The site on this ferredoxin, from an unclassified member of Candidatus Margulisiibacteriota, posed a problem of mixed chemistry. Aliphatic side chains lay among charged residues and exposed backbone groups, so a binder had to cover nonpolar surface while compensating the polar atoms that it shielded from water. The binder was a nanobody of 125 residues.

Target sequence: MNPLDKIKKIQEDAKKRVSEEKLTFPIRIFVGNATCENAAGAESVYNELVKIKDEQKLDQLYIGQTGCSGRCDKEPIVQVFVENRIPTKYCEMTPEKIQKVITDHILNKKIIKEWTL

Starting nanobody: QVQLVESGGGSVQAGGSLRLSCVASGDTDSIYTMGWFRQAPGKEREGVAALITSSGRTYYADSVKGRFTVSLDNAKNTVYLQMNSLKPEDTALYYCAADDWPFLLGMNPDAIDYWGQGTQVTVSA

Backbone model:
Amino acid sequence: MNPLDKIKKIQEDAKKRVSEEKLTFPIRIFVGNATCENAAGAESVYNELVKIKDEQKLDQLYIGQTGCSGRCDKEPIVQVFVENRIPTKYCEMTPEKIQKVITDHILNKKIIKEWTL
Amino acid sequence: QVQLVESGGGSVQAGGSLRLSCVASGDTDSIYTMGWFRQAPGKEREGVAALITSSGRTYYADSVKGRFTVSLDNAKNTVYLQMNSLKPEDTALYYCAADDWPFLLGMNPDAIDYWGQGTQVTVSA
Repeated sequence: MNPLDKIKKIQEDAKKRVSEEKLTFPIRIFVGNATCENAAGAESVYNELVKIKDEQKLDQLYIGQTGCSGRCDKEPIVQVFVENRIPTKYCEMTPEKIQKVITDHILNKKIIKEWTL
Repeated sequence: QVQLVESGGGSVQAGGSLRLSCVASGDTDSIYTMGWFRQAPGKEREGVAALITSSGRTYYADSVKGRFTVSLDNAKNTVYLQMNSLKPEDTALYYCAADDWPFLLGMNPDAIDYWGQGTQVTVSA
């Protein structure tokens, strides 16, 4: 195996491992990692999600981060994936709002349409 | 519609075992999760164990981890709860639950679509 093929295999194995870990969770929530003026807001939303998951022992929930969406006027954006359904995107998220997303959307099956894009 | 019928409840001494069964009938293709809740007298109904029907992935309340096992027999549309090392605090009315949502434990019980009638489990000291 030449050096380029070895590097490609290492990269493919890492991508497969990450993808498989995410797929073991039927509900996955991603906070857009803002690089604009909203970076602190995105981090505070992410931290609140992790806190809620730990405190309420929501082992069935995957929490991750994504790159900046390019929609700084709508940031922080949070995407909620439920199985293979079209994801729900929530705009202008705050720690208080994400608490309500967990309560209403995740624990009561009620999308908060007022906050969606 | 989905109907859930539980069986297997009873009385047992502490340290004993019981196996609960729940047979699902009707529109079972709409079910993503099945599981078990329990309610002791004067307490709120709480989630015990859940299973994702497509993957077989299981989830447990901390109080029962290592003692209870949830499993599914797809051919019979039946979910089981094997309860080992039973304690007096496990005494409760046990309910089978099913839903089209892929998150069952921790849900508001009022948001869960399908419930069985309940089967009593009594664990004596």

All structures and binding changes described here were computed, and none was measured in the laboratory. Residues were numbered sequentially along each chain, without an antibody numbering scheme.

At the start, CDR3 supplied most of the interface. Its Trp101, Pro102 and Phe103 covered a patch that included target Ile27, Leu58, Val82 and Leu107, while its Asp99, Asp100 and Asp113 formed salt bridges with target Lys109. From CDR2, Arg57 met target Thr24 and Tyr59 lay against target Asp59 and Gln60. The framework's Asp62 paired with target Lys57.

The first variant combined Y32V in CDR1 with L104G in CDR3. Binder Tyr32 had only grazed target Glu83, and binder Leu104 had done the same to target Gln60. The pair was likely an improvement, and it became the working design. Val32 settled against Glu83, while Gly104 remained marginal. Elsewhere, binder Ile52, Arg57 and Met107 gained contact with target Pro26, Phe25 and Leu107, respectively, although binder Trp101 and Phe103 drew away from target Ile27, and Phe103 also from target Leu58. Removing bulk may have let the loops reseat, but neither mutation could be credited separately.

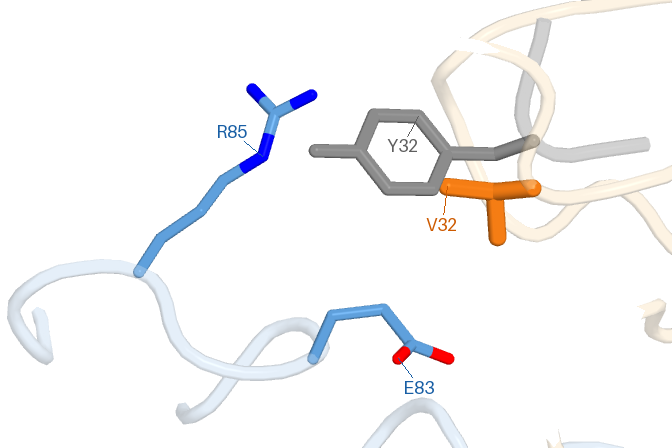
Y32V is shown near target Glu83 and Arg85, with the old side chain gray, the new one orange and target residues blue. Dashes in these pictures mark polar contacts in a single prediction; only those that persist from model to model count as bonds in the text.

S54Y and S55G replaced two CDR2 serines that had brushed target Glu83 and Thr24, respectively. According to the structural model, they left binding essentially unaffected, and they were not kept. Tyr54 lay against Glu83 and hydrogen-bonded to it, Gly55 had no stable partner, and binder Asn108 gained contacts with target Leu107 and Asn108. An exposed hydrogen bond often does little more than replace one to water, which may explain the lack of benefit.

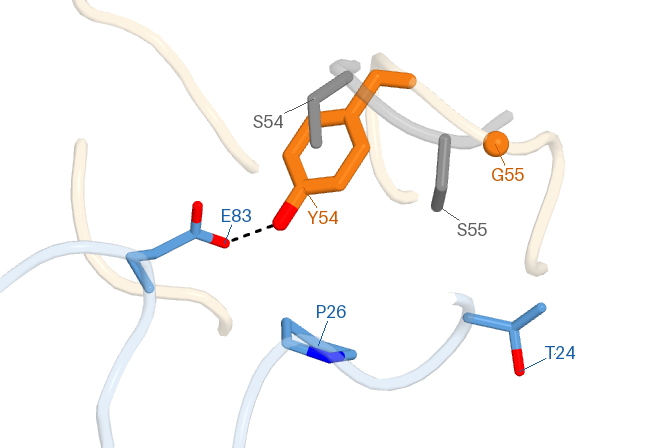
S54Y and S55G are shown with target Thr24, Pro26 and Glu83.

The next variant carried Y59W and G104P. Binder Tyr59 had rested on target Asp59 and Gln60, and binder Gly104 had scarcely reached Gln60. The mutations seemed to leave predicted affinity intact, and the working design stood. Trp59 kept the tyrosine's partners and added target Pro26 and a hydrogen bond to the Asp59 backbone, while Pro104 met target Ile27 and Leu107. The added contacts brought no evident net gain, though opposing effects of the two mutations could not be excluded.

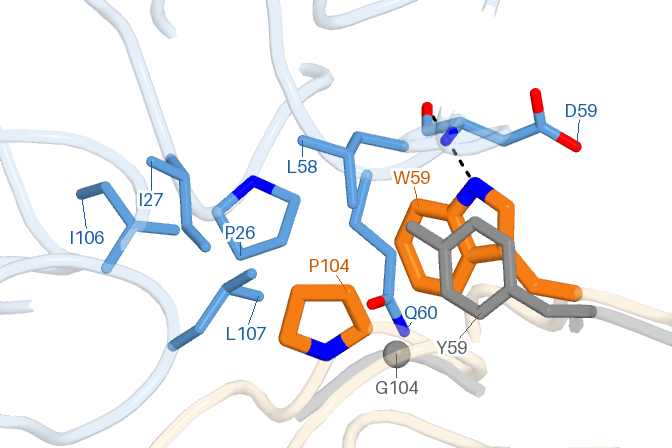
Y59W and G104P are shown with target Pro26, Ile27, Asp59, Gln60 and Leu107.

V32Y restored the original tyrosine and came together with M107L. Binder Val32 had contacted target Glu83, and binder Met107 had spanned target Leu107 and Lys109. Binding was predicted to weaken relative to the working design, and the variant was set aside. Tyr32 still met Glu83, but the new leucine reached only target Leu107. A backbone hydrogen bond gained between binder Asn108 and target Leu107 apparently did not compensate. Either the returning bulk at position 32 or the altered shape at 107 could have been responsible.

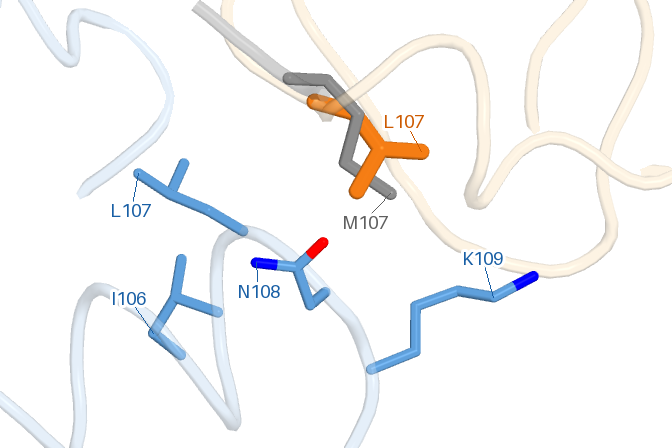
M107L is shown beside target Ile106, Leu107, Asn108 and Lys109.

P102E changed a CDR3 proline that had nestled among target Pro26, Ile27, Val82 and Glu83. So edited, the nanobody was expected to bind far less strongly, and the mutation was discarded. The model could not place this variant reliably, so no new contacts could be assigned. Glutamate plausibly brought a charge into largely nonpolar surroundings, next to another carboxylate, while also removing the ring that restrained the loop.

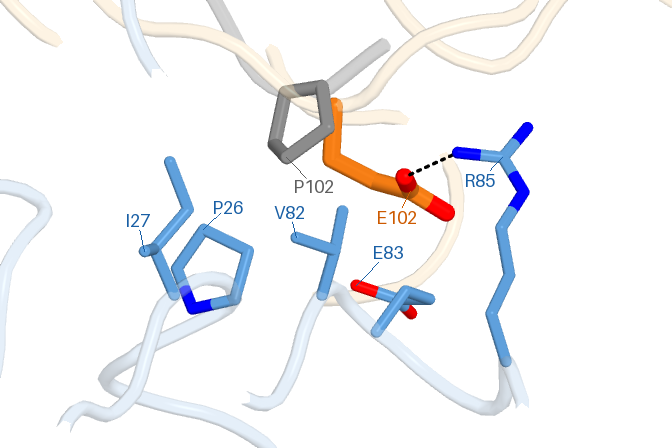
P102E is shown with target Pro26, Ile27, Val82 and Glu83.

G106Q gave a side chain to binder Gly106, which had made only glancing contact with target Leu107. For this binder, the mutation greatly helped predicted binding, and it entered the working design. Gln106 lay against target Leu58 and hydrogen-bonded to the backbone of target Gln56. Glutamine probably suited this boundary because its methylene groups could cover nonpolar surface while its amide reached a peptide group. The backbone bond from binder Asn108 to target Leu107 also appeared, but earlier variants had gained it without improving.

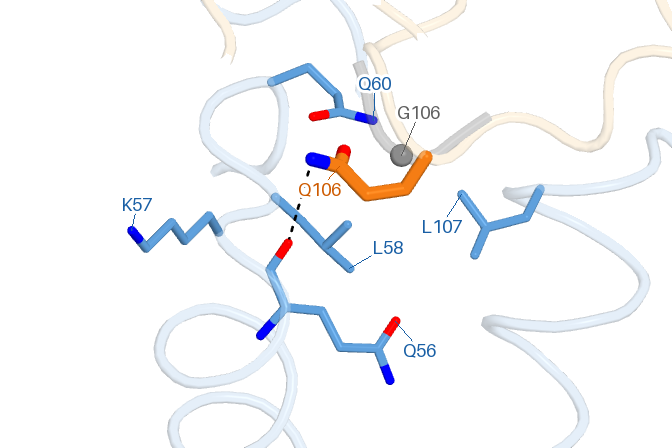
G106Q is shown with target Gln56, Lys57, Leu58 and Leu107.

A111Y enlarged a CDR3 alanine that had touched target Asn108 and bonded through its backbone to target Lys109. It was likely a setback, and alanine was retained. Tyr111 preserved both interactions, but binder Asp100 lost a salt bridge with target Arg85, and binder Met107 and Asn108 lost their respective packing and backbone bond with target Leu107. The ring may have been accommodated only by displacing other parts of the loop.

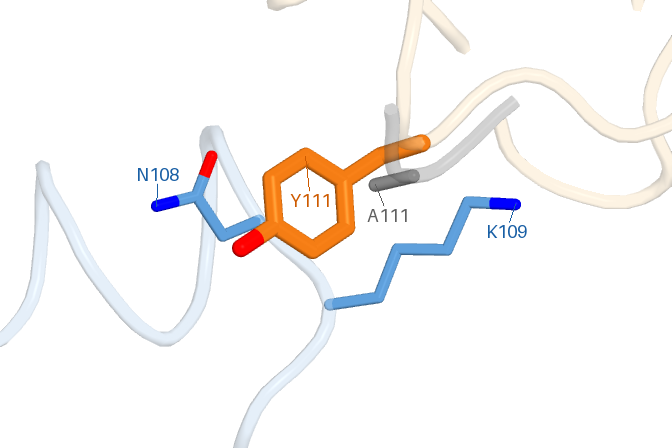
A111Y is shown beside target Asn108 and Lys109.

Q106G was then paired with M107Y. Binder Gln106 had engaged target Gln56 and Leu58, and binder Met107 had lain across target Leu107 and Lys109. The pair seemed to diminish modelled affinity sharply and was not carried forward. Gly106 merely skimmed target Leu107, whereas Tyr107 kept the methionine's partners. Binder Ser54 gained a hydrogen bond to target Glu83, and binder Asp100 a salt bridge with Lys109. Given the earlier effect of G106Q alone, losing the glutamine was the likeliest cause, although the tyrosine may have contributed.

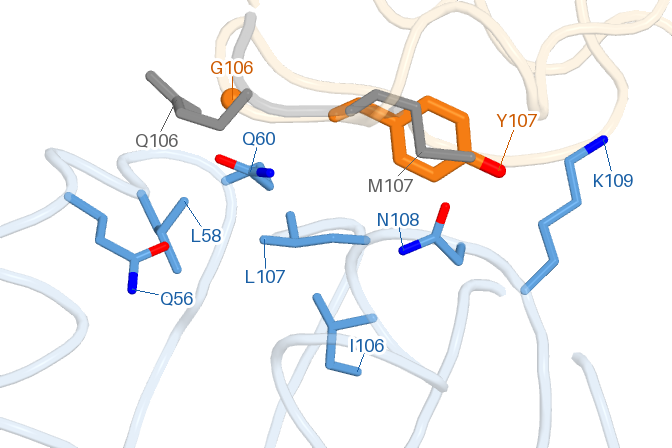
Q106G and M107Y are shown with target Gln56, Leu58, Leu107 and Lys109.

D113L replaced a CDR3 aspartate that had formed a salt bridge with target Lys109. According to the structural model, it decreased binding, so the aspartate stayed. Leu113 hardly reached the lysine, which picked up a salt bridge with binder Asp100. The cost could have come from the missing carboxylate, from placing a bulky nonpolar group in a charged neighborhood, or from both.

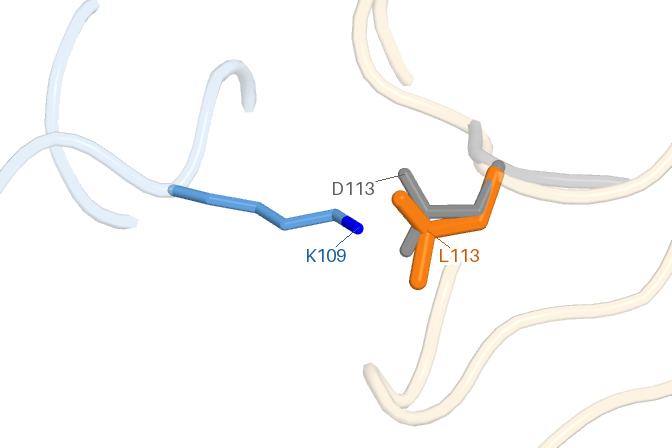
D113L is shown next to target Lys109.

Another variant joined D100Q to A111T. Binder Asp100 had held target Arg85 by a salt bridge and a backbone hydrogen bond, and binder Ala111 had met target Asn108 and Lys109. The prediction was for much weaker binding than that of the working design, and neither mutation was kept. Gln100 had almost no hold on Arg85, while Thr111 retained the alanine's interactions and also pressed against Lys109. Release of Arg85 offered one explanation and crowding by the branched threonine another, and this variant could not distinguish them.

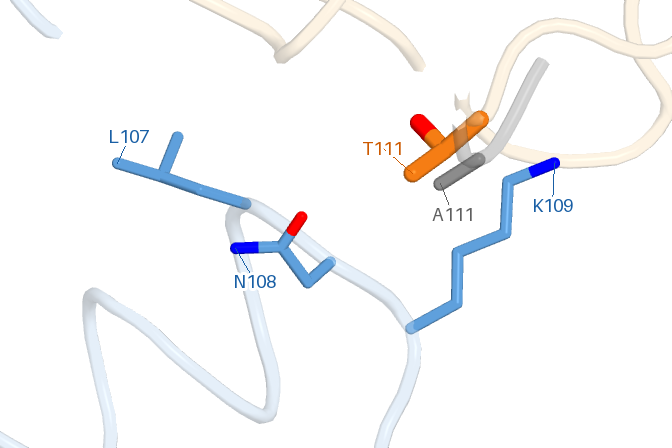
A111T is shown with target Leu107, Asn108 and Lys109.

M107L was next examined alone, again replacing the methionine that had rested on target Leu107 and Lys109. With this mutation the nanobody was expected to bind less strongly, and the working design was unchanged. This time the leucine kept both partners, and binder Asp100 gained a salt bridge with Lys109, so the contacts did not explain the decline. The result did suggest that M107L had contributed to the loss seen when it accompanied V32Y.

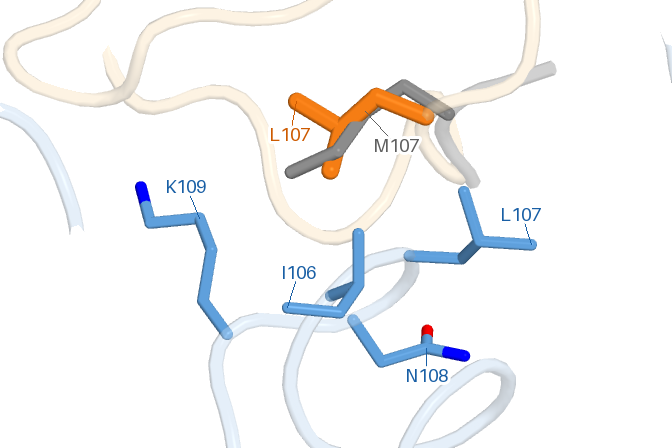
M107L is shown against the target segment from Ile106 to Lys109.

W101F and M107I were introduced together. Binder Trp101 had contacted target Val82, Arg85, His105 and Lys109 and hydrogen-bonded to the backbone of target Ile106, while binder Met107 had covered target Leu107 and Lys109. For this binder, the pair helped predicted binding, and both mutations joined the working design. Phe101 gave up the hydrogen bond and sat against target Ile27, Val82, Ile106 and Lys109, while Ile107 kept the methionine's partners. Binder Asp99 and Ala111 closed in on Lys109, and binder Asp100 lost its salt bridge with Arg85. The smaller ring may have fitted the aliphatic patch better, but its contribution could not be separated from that of the isoleucine.

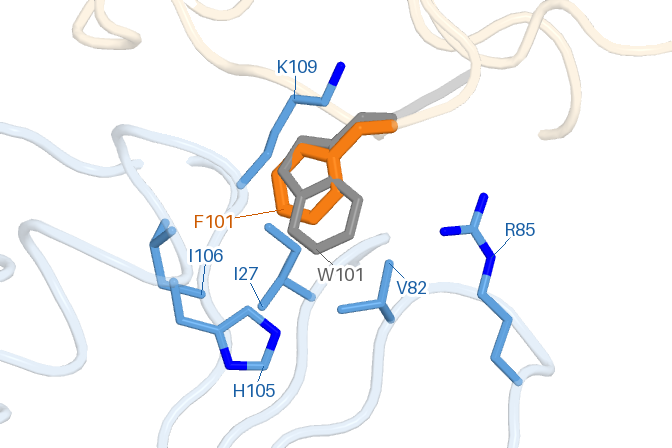
W101F is shown among target Ile27, Val82, Arg85, His105, Ile106 and Lys109.

F101W and Q106G returned two positions to their starting residues. Binder Phe101 had occupied the aliphatic patch, and binder Gln106 had lain on target Leu58, by then bonding to the backbone of target Lys57. The combination was likely a major setback and was dropped. Trp101 recovered its former contacts and binder Asp100 its bridge to target Arg85, but Gly106 only grazed target Leu107, and binder Asp99 and Ile107 lost their packing against target Lys109. As in the other variant containing Q106G, the loss was large, which pointed to the glutamine without clearing the tryptophan.

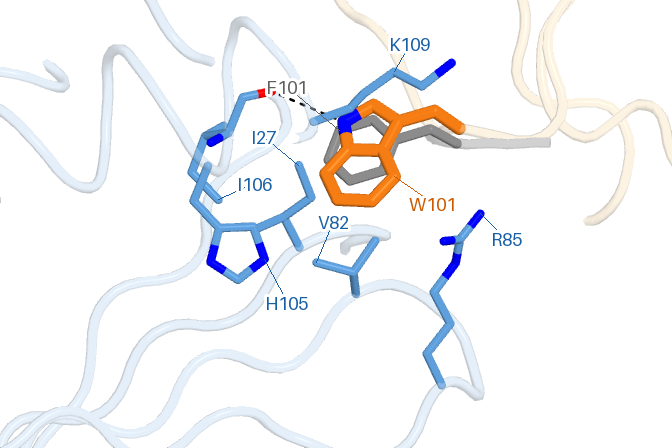
F101W is shown with target Ile27, Val82, Arg85, His105, Ile106 and Lys109.

D100Y and Q106W placed two aromatic residues in CDR3. Binder Asp100 had bonded through its backbone to target Arg85, and binder Gln106 had engaged target Lys57 and Leu58. According to the structural model, the pair decreased binding, and it was not adopted. Tyr100 kept the backbone bond. Trp106 spread over target Leu58, Gln60, Ile106 and Leu107 and hydrogen-bonded to Gln60, but the bond to the Lys57 backbone disappeared, and binder Pro102 parted from target Glu83. Broader coverage may have been a poor substitute for a well-placed amide, although the change at position 100 could also have been costly.

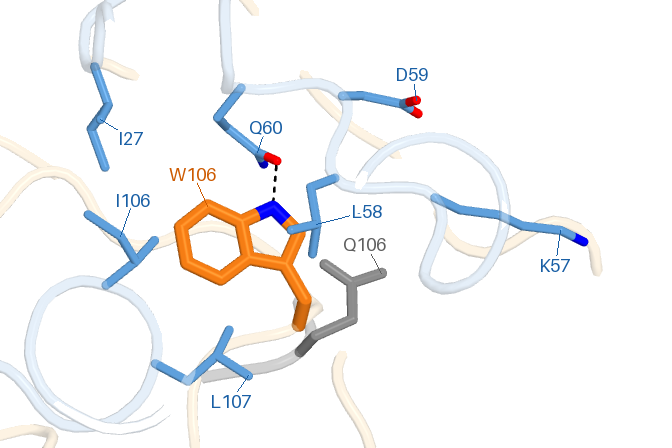
Q106W is shown with target Lys57, Leu58, Gln60, Ile106 and Leu107.

N108Y was combined with D113G. Binder Asn108 had made a main-chain hydrogen bond with target Leu107 and had both touched and hydrogen-bonded to target Asn108, while binder Asp113 had paired with target Lys109. The mutations seemed to leave computed affinity about the same, and the working design stood. Tyr108 kept the main-chain bond and leaned on target Leu107 and Asn108, Gly113 had no lasting contact, and binder Gln106 gained a bond to the backbone of target Gln56. Either the tyrosine offset the missing salt bridge, or the earlier cost of D113L may have owed more to leucine itself.

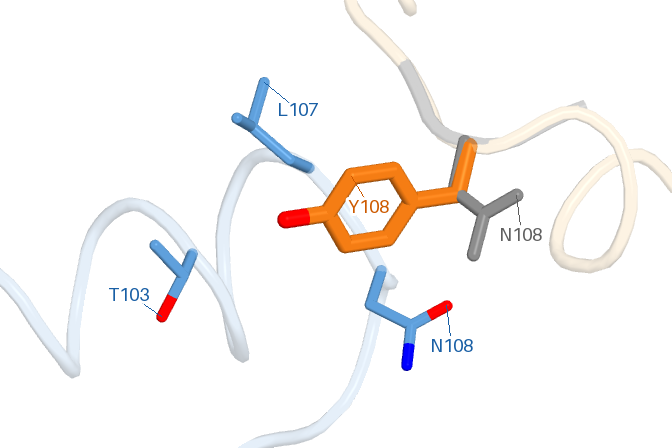
N108Y is shown near target Thr103, Leu107 and Asn108.

S54G removed a CDR2 hydroxyl at a position that had, in this working design, hydrogen-bonded to target Glu83. Predicted binding was essentially unchanged, and serine was retained. Gly54 made no persistent contact with the target. Together with the earlier variant containing S54Y, this suggested that a hydrogen bond from this position to Glu83 was worth little.

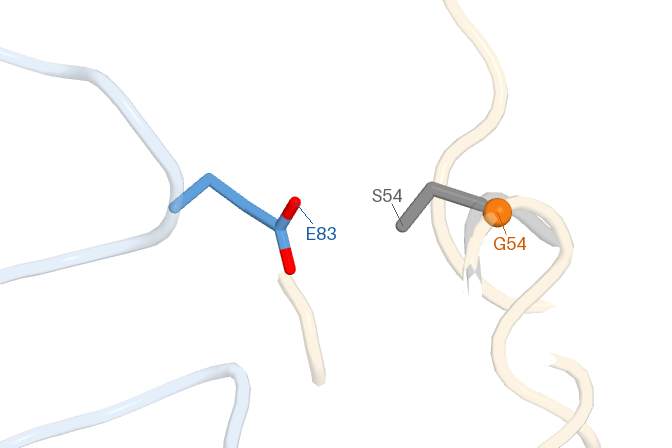
S54G is shown beside target Glu83.

The best design overall carried Y32V, W101F, L104G, G106Q and M107I. It was predicted to bind far better than the starting nanobody, and its interface was modelled with confidence.

Final sequence: QVQLVESGGGSVQAGGSLRLSCVASGDTDSIVTMGWFRQAPGKEREGVAALITSSGRTYYADSVKGRFTVSLDNAKNTVYLQMNSLKPEDTALYYCAADDFPFGLQINPDAIDYWGQGTQVTVSA

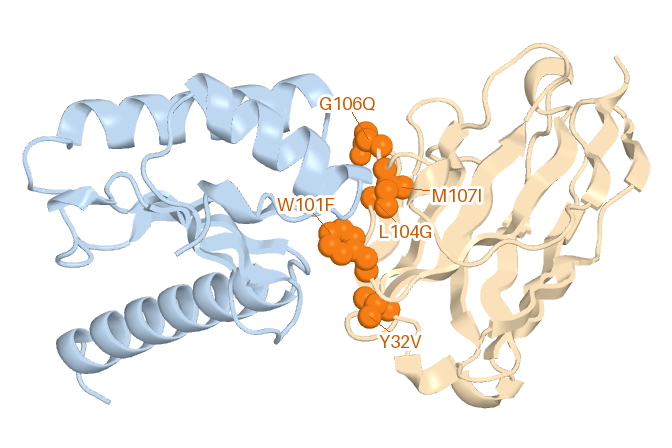
The whole final complex is shown with the target pale blue, the binder pale orange and the side chains that differ from the start as orange spheres.

Against this target, the predictions favored an interface carried by CDR3. The clearest preferences, each supported by a single mutation, were for proline at binder position 102, against target Pro26, Ile27 and Val82, and for glutamine at 106, covering target Leu58 while bonding to the neighboring backbone. Phenylalanine at 101 with isoleucine at 107 was favored as a nonpolar pair, as was the reduction in bulk to valine at 32 with glycine at 104. Around target Arg85 and Lys109, the preferred design kept a small alanine at 111 and aspartates at 99, 100 and 113, although position 99 was never varied and not every salt bridge was needed.

The predictions disfavored glutamate at binder position 102, glycine at 106, leucine at 107 or 113, and tyrosine at 111, along with both double mutants that replaced Asp100. Variants that altered CDR2 positions 54, 55 and 59 made little difference. Larger aromatic residues repeatedly added contacts without improving predicted binding, so the site appeared to favor closely fitting nonpolar side chains, bordered by polar groups able to reach the target's backbone and charges.